Minibinder edits against an actinomycete thioesterase

The site's most distinctive residue was a serine, the presumed catalytic nucleophile of the target, a thioesterase from Actinomycetes. All structures and binding effects here came from prediction, not measurement.

Target sequence: MSPSSSWPRPKASRHWPSASPAVSPNPTTTDPPERKPALHPPHGATRYGQPSLTPLTHRPDATMRLYCLPPAGLGPSFYARWAALLPSTVELYAIQLPGREALNDQPSLTDPRQLTTALANEIANTDDDGLFAIFGHSLGSLLAYETARRLVRTHQRRPALLALSAMPAPHARSLSSELSLHLSGQRSMDDAMSMIRQFLPARVIQNPTALTLACTPLLADVVLALHHAHQDEPPLDIPFAVYGGASDPLVTAEDLRAWSDLTTLPLTPRLFPGGHMYTTEQAPALTDRLHKDLLAVARYATAP

Starting binder: MSEEQKKILKKLIKFLKKNGSPKDKKKLDNILEQSPDLEEDFKDDEDVDVDEDEVLFFLYYFIII

Folding the sequences together gives this model.
Amino acid sequence: MSPSSSWPRPKASRHWPSASPAVSPNPTTTDPPERKPALHPPHGATRYGQPSLTPLTHRPDATMRLYCLPPAGLGPSFYARWAALLPSTVELYAIQLPGREALNDQPSLTDPRQLTTALANEIANTDDDGLFAIFGHSLGSLLAYETARRLVRTHQRRPALLALSAMPAPHARSLSSELSLHLSGQRSMDDAMSMIRQFLPARVIQNPTALTLACTPLLADVVLALHHAHQDEPPLDIPFAVYGGASDPLVTAEDLRAWSDLTTLPLTPRLFPGGHMYTTEQAPALTDRLHKDLLAVARYATAP
Amino acid sequence: MSEEQKKILKKLIKFLKKNGSPKDKKKLDNILEQSPDLEEDFKDDEDVDVDEDEVLFFLYYFIII
């Protein structure tokens, strides 16, 4: 018999003659203060040649803003399904880079310092002091990380979470060394075609004019990535959530673990079924996991 | 950027310019203007052949980015 396993009963406030009827004052207003969304440029951008924030939801009661950076060559439509998968407590924005989608008629930016400085300014210029997080996939993870560094360094604004998907940590593996592989059969063409078909329809791959249209913003973002040179700075005091595809032939679990060097907080990468573009098939599972990670950091930031 | 990376990008840009609309060509020129090292390497070089399989192989590596 384990007498030490018995719990003392909580001290009874139960002999209070009544729980006082709640004399809690009712709120004097019917609505919480509105969270102003980031700037909503019309189609055809309000700042020529600069990135913008595209709202994918309108959720006045949201307690967390989530800014999402798409992979190379893509834009806000990459995150379109996420609006229905994330709860009303999350206000969802996608980053719109010039040179694609609504800003297709504008020149692309290929200087990562200029681009992430502009993104940090856009995020910092919101008039909402509430919690926010940044998510990125592939190249979008690198840009999310660099944008977070600029927010901290120059704006004293810290995201509650930096969420990074399917990207090697920039200090540990050089993107330029990966792009030094050349065409003379160092990699299987069949493997390359399998990956590309997950990204582009066959009708686009087989039509050089259509391929050119699809690849022009992708080329701009490759040049952007090649201009990136990682600068050593102290780790960020920001929680990182790191995600990836379990079968991603491009980004290993070790590549994902290396992000732990860039934050002062512990992280364990979470893997999902699929490859580099696991985000398409696993969007419900990924957004569910991301929401749990957002809740965890929100509780930390608001706990007494 | 290594010389090998510049050579590979030169092939890709030449392919895209050859097959692009006038609007695509203008966008490609804007990219080159922002990257002087690439622009110098991509002045008319008639000996550079464009192989469609090489372009597709480069797209494979773009996914990691």

The 65-residue binder met the target through helices 1, 2 and 4, with its C-terminus beside that serine, S138. Below, positions 1 to 65 always belong to the binder and higher numbers to the target. Each mutant was made from the best design so far, called the parent sequence.

1. The sequence containing Q34S was predicted to bind about as tightly as the parent sequence. On helix 2, glutamine had hydrogen-bonded to target T110 and to the backbone of S108 and T110. The shorter serine kept a bond to T110 but lost those to the backbone, suggesting that they were dispensable. The edit was not kept.

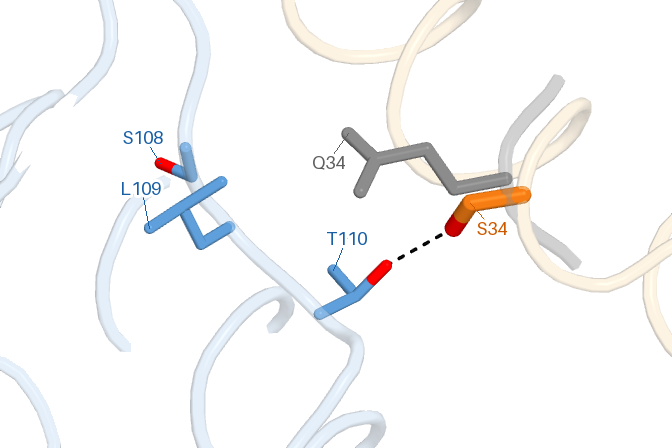
Q34S beside target S108, L109 and T110, with the old side chain gray, the new one orange and target residues blue. These views use one predicted model apiece and draw its polar contacts as dashes; the description keeps to bonds found in a majority of the models.

2. The I65G mutant's predicted affinity sank below that of the parent sequence. The terminal isoleucine had nestled among target L139, L175, L179 and A225, its backbone hydrogen-bonding to S138 and L139. Glycine lost those bonds and only grazed the pocket. Leaving this hydrophobic space empty was the likely cost, and isoleucine stayed.

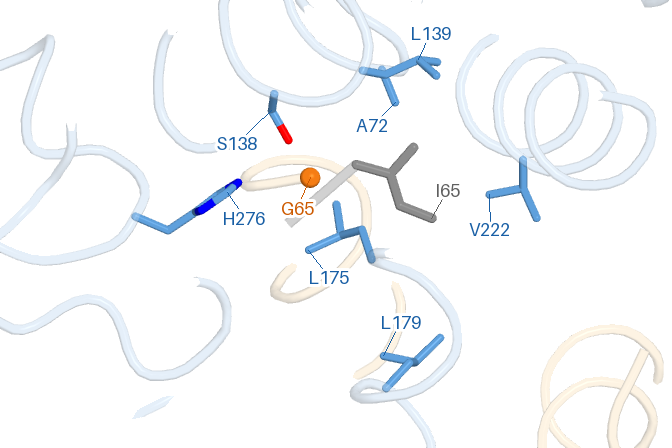
I65G among target S138, L139, L175 and L179.

3. With E54P/L56F/Y60R/F62W in place, the binder was predicted to underperform the parent sequence. All four lay in helix 4. Y60 had rested against target A192, M195 and I196, whereas arginine merely brushed H182 and G185. F56 kept M193 but lost I205 and L211, and W62 exchanged V222 for I196 and L218. Position 54 made no lasting contact either way. Lost nonpolar packing or helix strain from proline could have contributed, and the set was dropped.

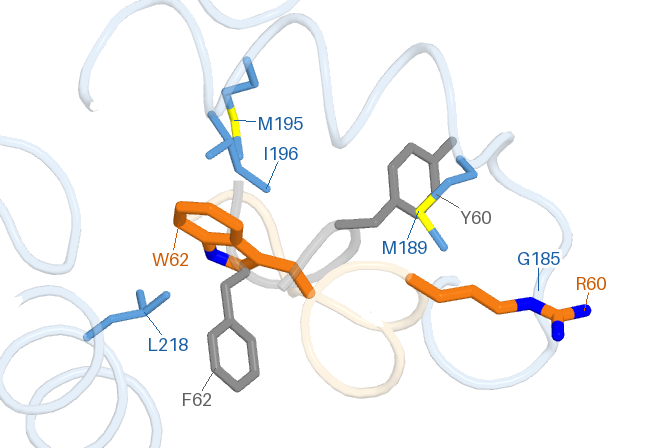
Y60R/F62W near target G185, M195, I196 and L218, with the old binder overlaid on the new pose.

4. Note on M1S/D24L/Q34H/Y61K: computed binding went down. S1 lost methionine's contact with target L226, L24 traded L213 for T216, and H34 gave up bonds to S108 and T110 for a backbone bond to H227. On helix 4, tyrosine had lain against R187, while K61 turned to H182 and L183. No single cause could be separated out, and the parent sequence stood.

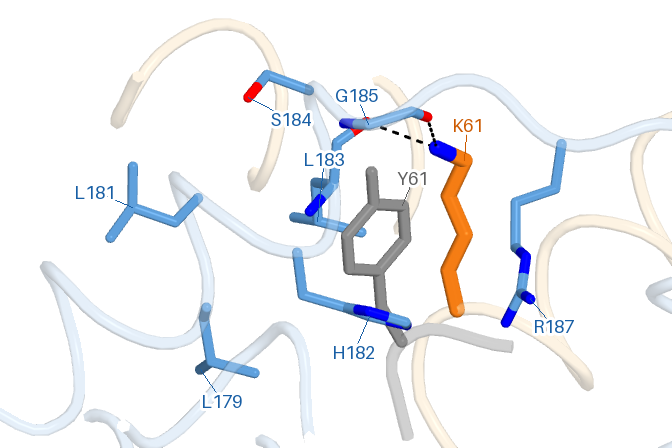
Y61K beside target H182, L183 and R187.

5. The sequence containing I64Y bound with essentially unchanged tightness in the prediction. At the end of helix 4, tyrosine preserved the backbone bond to target S138 and the packing against L250, and added a hydrogen bond to R187. That bond may only have repaid the cost of taking a hydroxyl out of water. The edit was not retained.

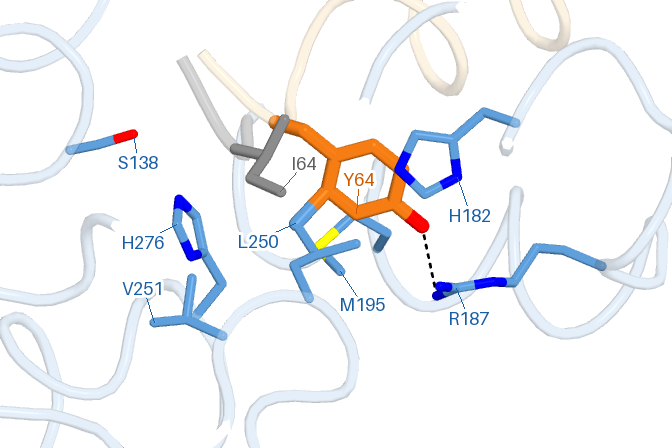
I64Y with target S138, R187 and L250.

6. The S35T/F58Y/I65Q mutant's modelled affinity stayed about level with the parent sequence. Loop residue T35 settled more closely against target V223 and H227, while Y58 eased off L183. Q65 lost the backbone bonds to S138 and L139 but, unlike glycine, still packed against L175. An uncharged side chain may have sufficed there, or T35 may have compensated. None was carried forward.

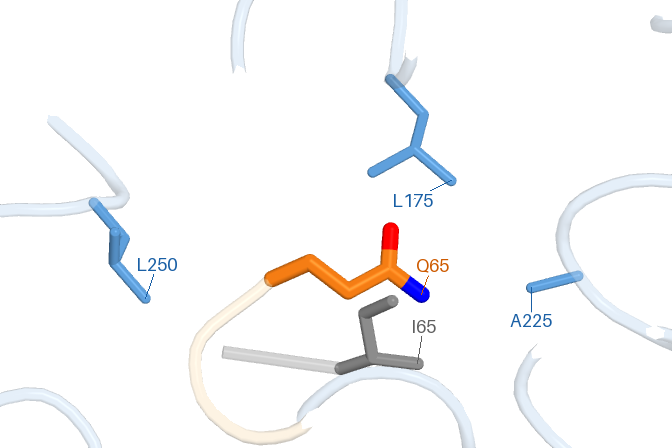
I65Q near target L175, A225 and L250, with the old binder overlaid on the new pose.

7. With Q5I/L16F/L28D/S35R in place, the binder was predicted to fall far short of the parent sequence. It could not be placed reliably on the target, so its contacts offered no explanation. Previously Q5 had bonded to the backbone of target S176, L16 had met T212 and L219, L28 had met T216, and S35 had made only glancing contact. A charge at 28 or crowding at 16 might have disturbed helix packing. The set was discarded.

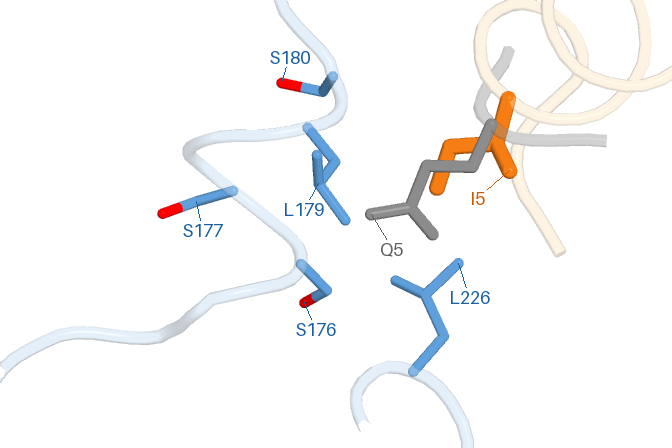
Q5I near target S176, L179 and S180, with the mutant overlaid on the earlier design's pose.

8. Note on D53S/F57M/I64L: predicted binding went up. In helix 4, L64 kept target L250, gained M195 and H276, and switched its backbone bond from S138 to H276. M57 held phenylalanine's contacts with R187 and M189 and added A192, while position 53 still only skimmed M189. The new nonpolar shapes plausibly fitted better, though no edit was tested alone. This mutant became the parent sequence.

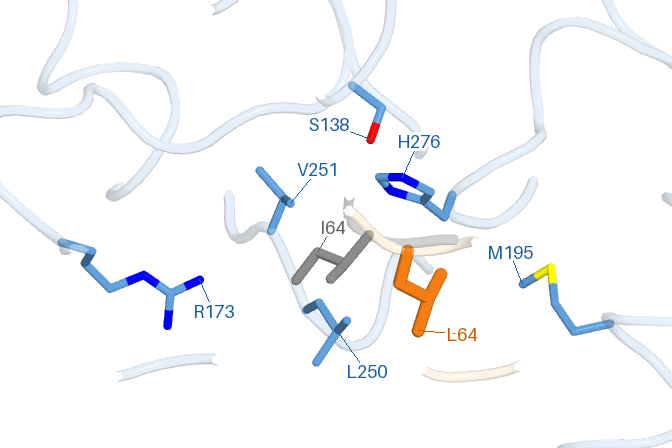
I64L among target S138, M195, L250 and H276.

9. The sequence containing L16S/K27R/F62L/I65K was predicted to bind far more loosely. K65 kept the backbone bond to target S138, lost that to L139, and brought a charge among nonpolar M167, L175 and A225. S16 gave up packing against T212 and C215, L62 lost L218, and R27 stayed by N104 and T216. Burying lysine while shrinking two hydrophobic side chains was probably costly. The set was dropped.

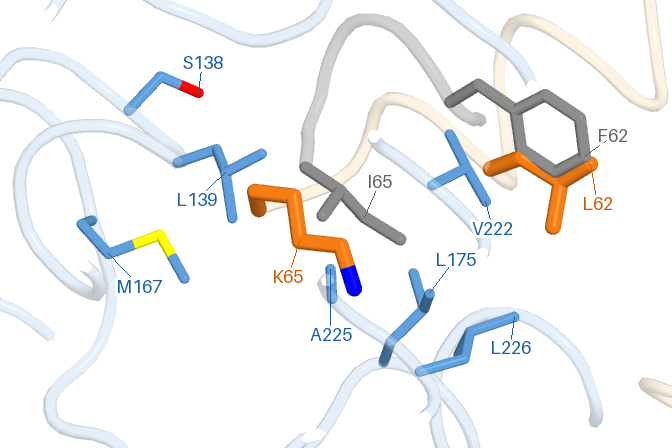
I65K/F62L among target M167, L175, V222 and A225.

10. The Q5M mutant's computed affinity remained roughly level with the parent sequence. On helix 1, methionine replaced hydrogen bonds to target S176 and S180 with packing against L179 and L183. The exchange apparently broke even, and glutamine stayed.

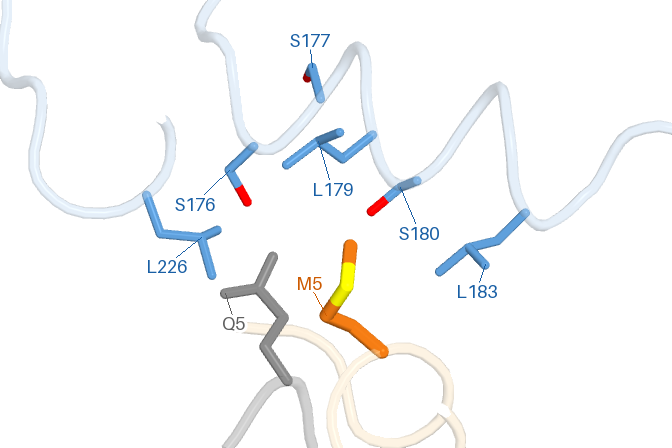
Q5M beside target S176, L179, S180 and L183.

11. With Q5E/V55L/I65E in place, the binder underperformed the parent sequence by a wide predicted margin. E65 lost the backbone bonds to target S138 and L139 and only grazed H276. E5 lay against S176 and L179 without glutamine's hydrogen bonds, and position 55, previously out of contact, brushed L211. As with lysine, a charge at 65 seemed ill suited to the nonpolar pocket, although the accompanying edits left this unproven. None was kept.

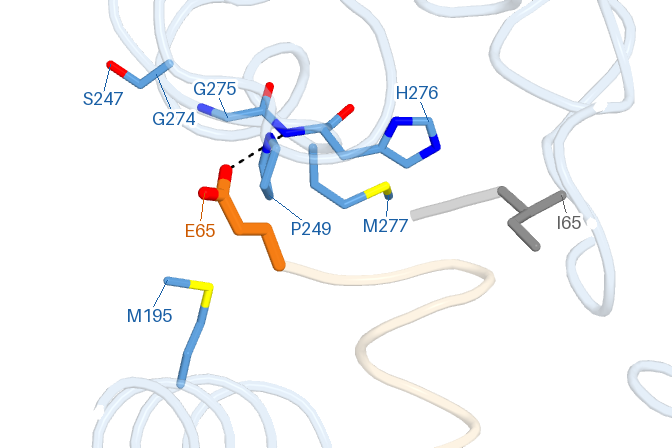
I65E near target M195, H276 and M277, with the old binder overlaid on the new pose.

12. Note on S2P/V55F/L56A/I63T: modelled binding went down. On helix 4, T63 kept target M195 and gained a backbone bond to H276 but lost I196 and F199. A56 also let go of I196, F55 gained L211 and C215, and P2 remained peripheral. Thinner cover over the hydrophobic patch around I196 may have outweighed the gains. The parent sequence was unchanged.

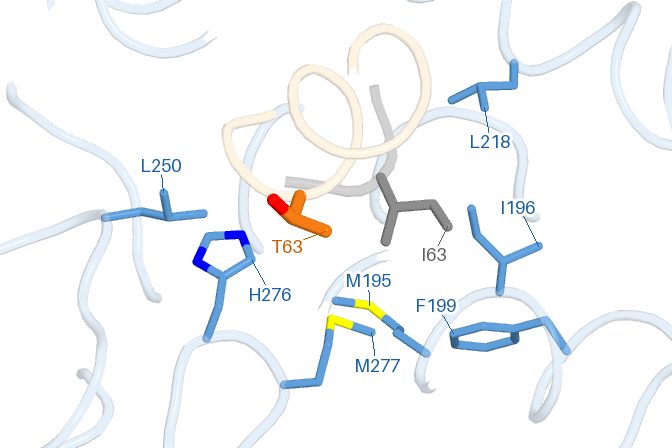
I63T beside target M195, I196, F199 and H276.

13. The sequence containing Q5L was predicted to bind more tightly. Leucine exchanged glutamine's hydrogen bonds to target S176 and S180 for packing against L183 and L226, the latter previously contacted by binder M1. Since methionine had brought no gain, hydrophobicity alone seemed insufficient, and leucine's branched, less flexible shape probably mattered. The edit joined the parent sequence.

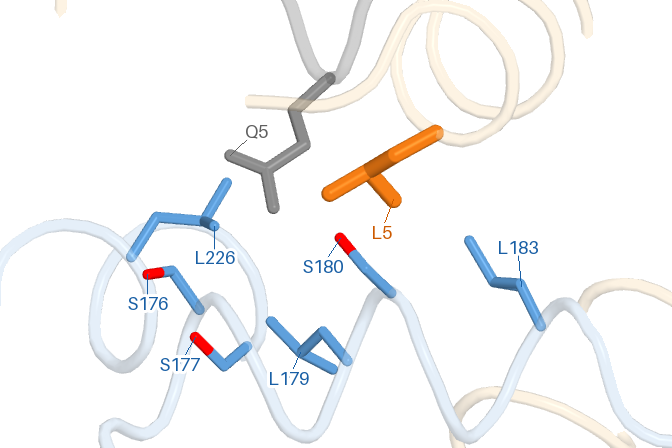
Q5L beside target S176, S180, L183 and L226.

14. The L12F/K27R/I63M/I65L mutant's predicted affinity rose above that of the parent sequence. M63 covered target M195, I196 and F199, where isoleucine had by then held only F199. L65 preserved the terminal backbone bonds and packing and added A225. R27 kept its bonds to N104 and gained a salt bridge to D105, while F12 met C215 and L219 as leucine had. Fuller packing and charge pairing could both have helped, but their shares were unresolved. All four edits were kept.

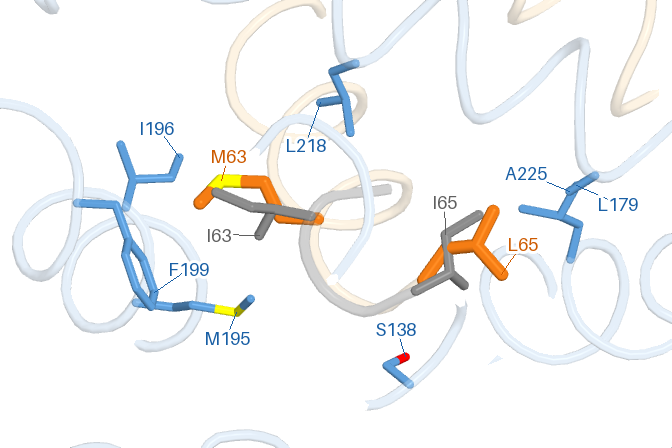
I65L/I63M among target S138, M195, I196, F199 and A225.

The best design overall was mutant 14, carrying Q5L/L12F/K27R/D53S/F57M/I63M/I64L/I65L. Its interface was modelled with confidence, and its predicted binding was far better than the starting binder's.

Final sequence: MSEELKKILKKFIKFLKKNGSPKDKKRLDNILEQSPDLEEDFKDDEDVDVDESEVLMFLYYFMLL

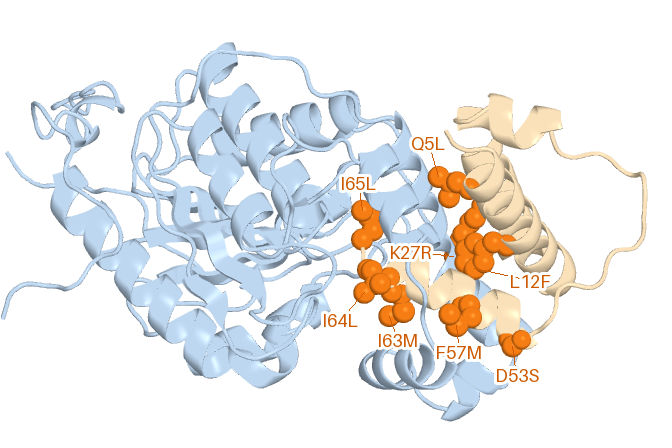
The final complex, with the target pale blue, the binder pale orange and side chains changed from the start as orange spheres.

Against this target, the predictions favored a hydrophobic helix 4 ending beside S138. Position 65 did best with a sizeable uncharged side chain, such as leucine or isoleucine, near target L179 and A225. M57, M63 and L64, each gained alongside other edits, covered the surface around M189, M195, F199 and H276, flanked by L56, L59 and aromatics at 60 to 62. On helix 1, the predictions favored leucine at 5, the only gain traced to a single edit, and the best design had nonpolar residues at 12 and 16 facing C215 and L219. Helix 2 supplied a polar edge, with a basic residue at 27 beside N104 and D105.

The predictions argued against glycine at 65 and, less certainly because the edits came in groups, against charges at 28, 60, 61 or 65 and smaller side chains at 16, 56, 62 or 63. Adding hydrogen bonds at 64 or removing them at 34 changed little, so they chiefly favored well-fitted nonpolar side chains.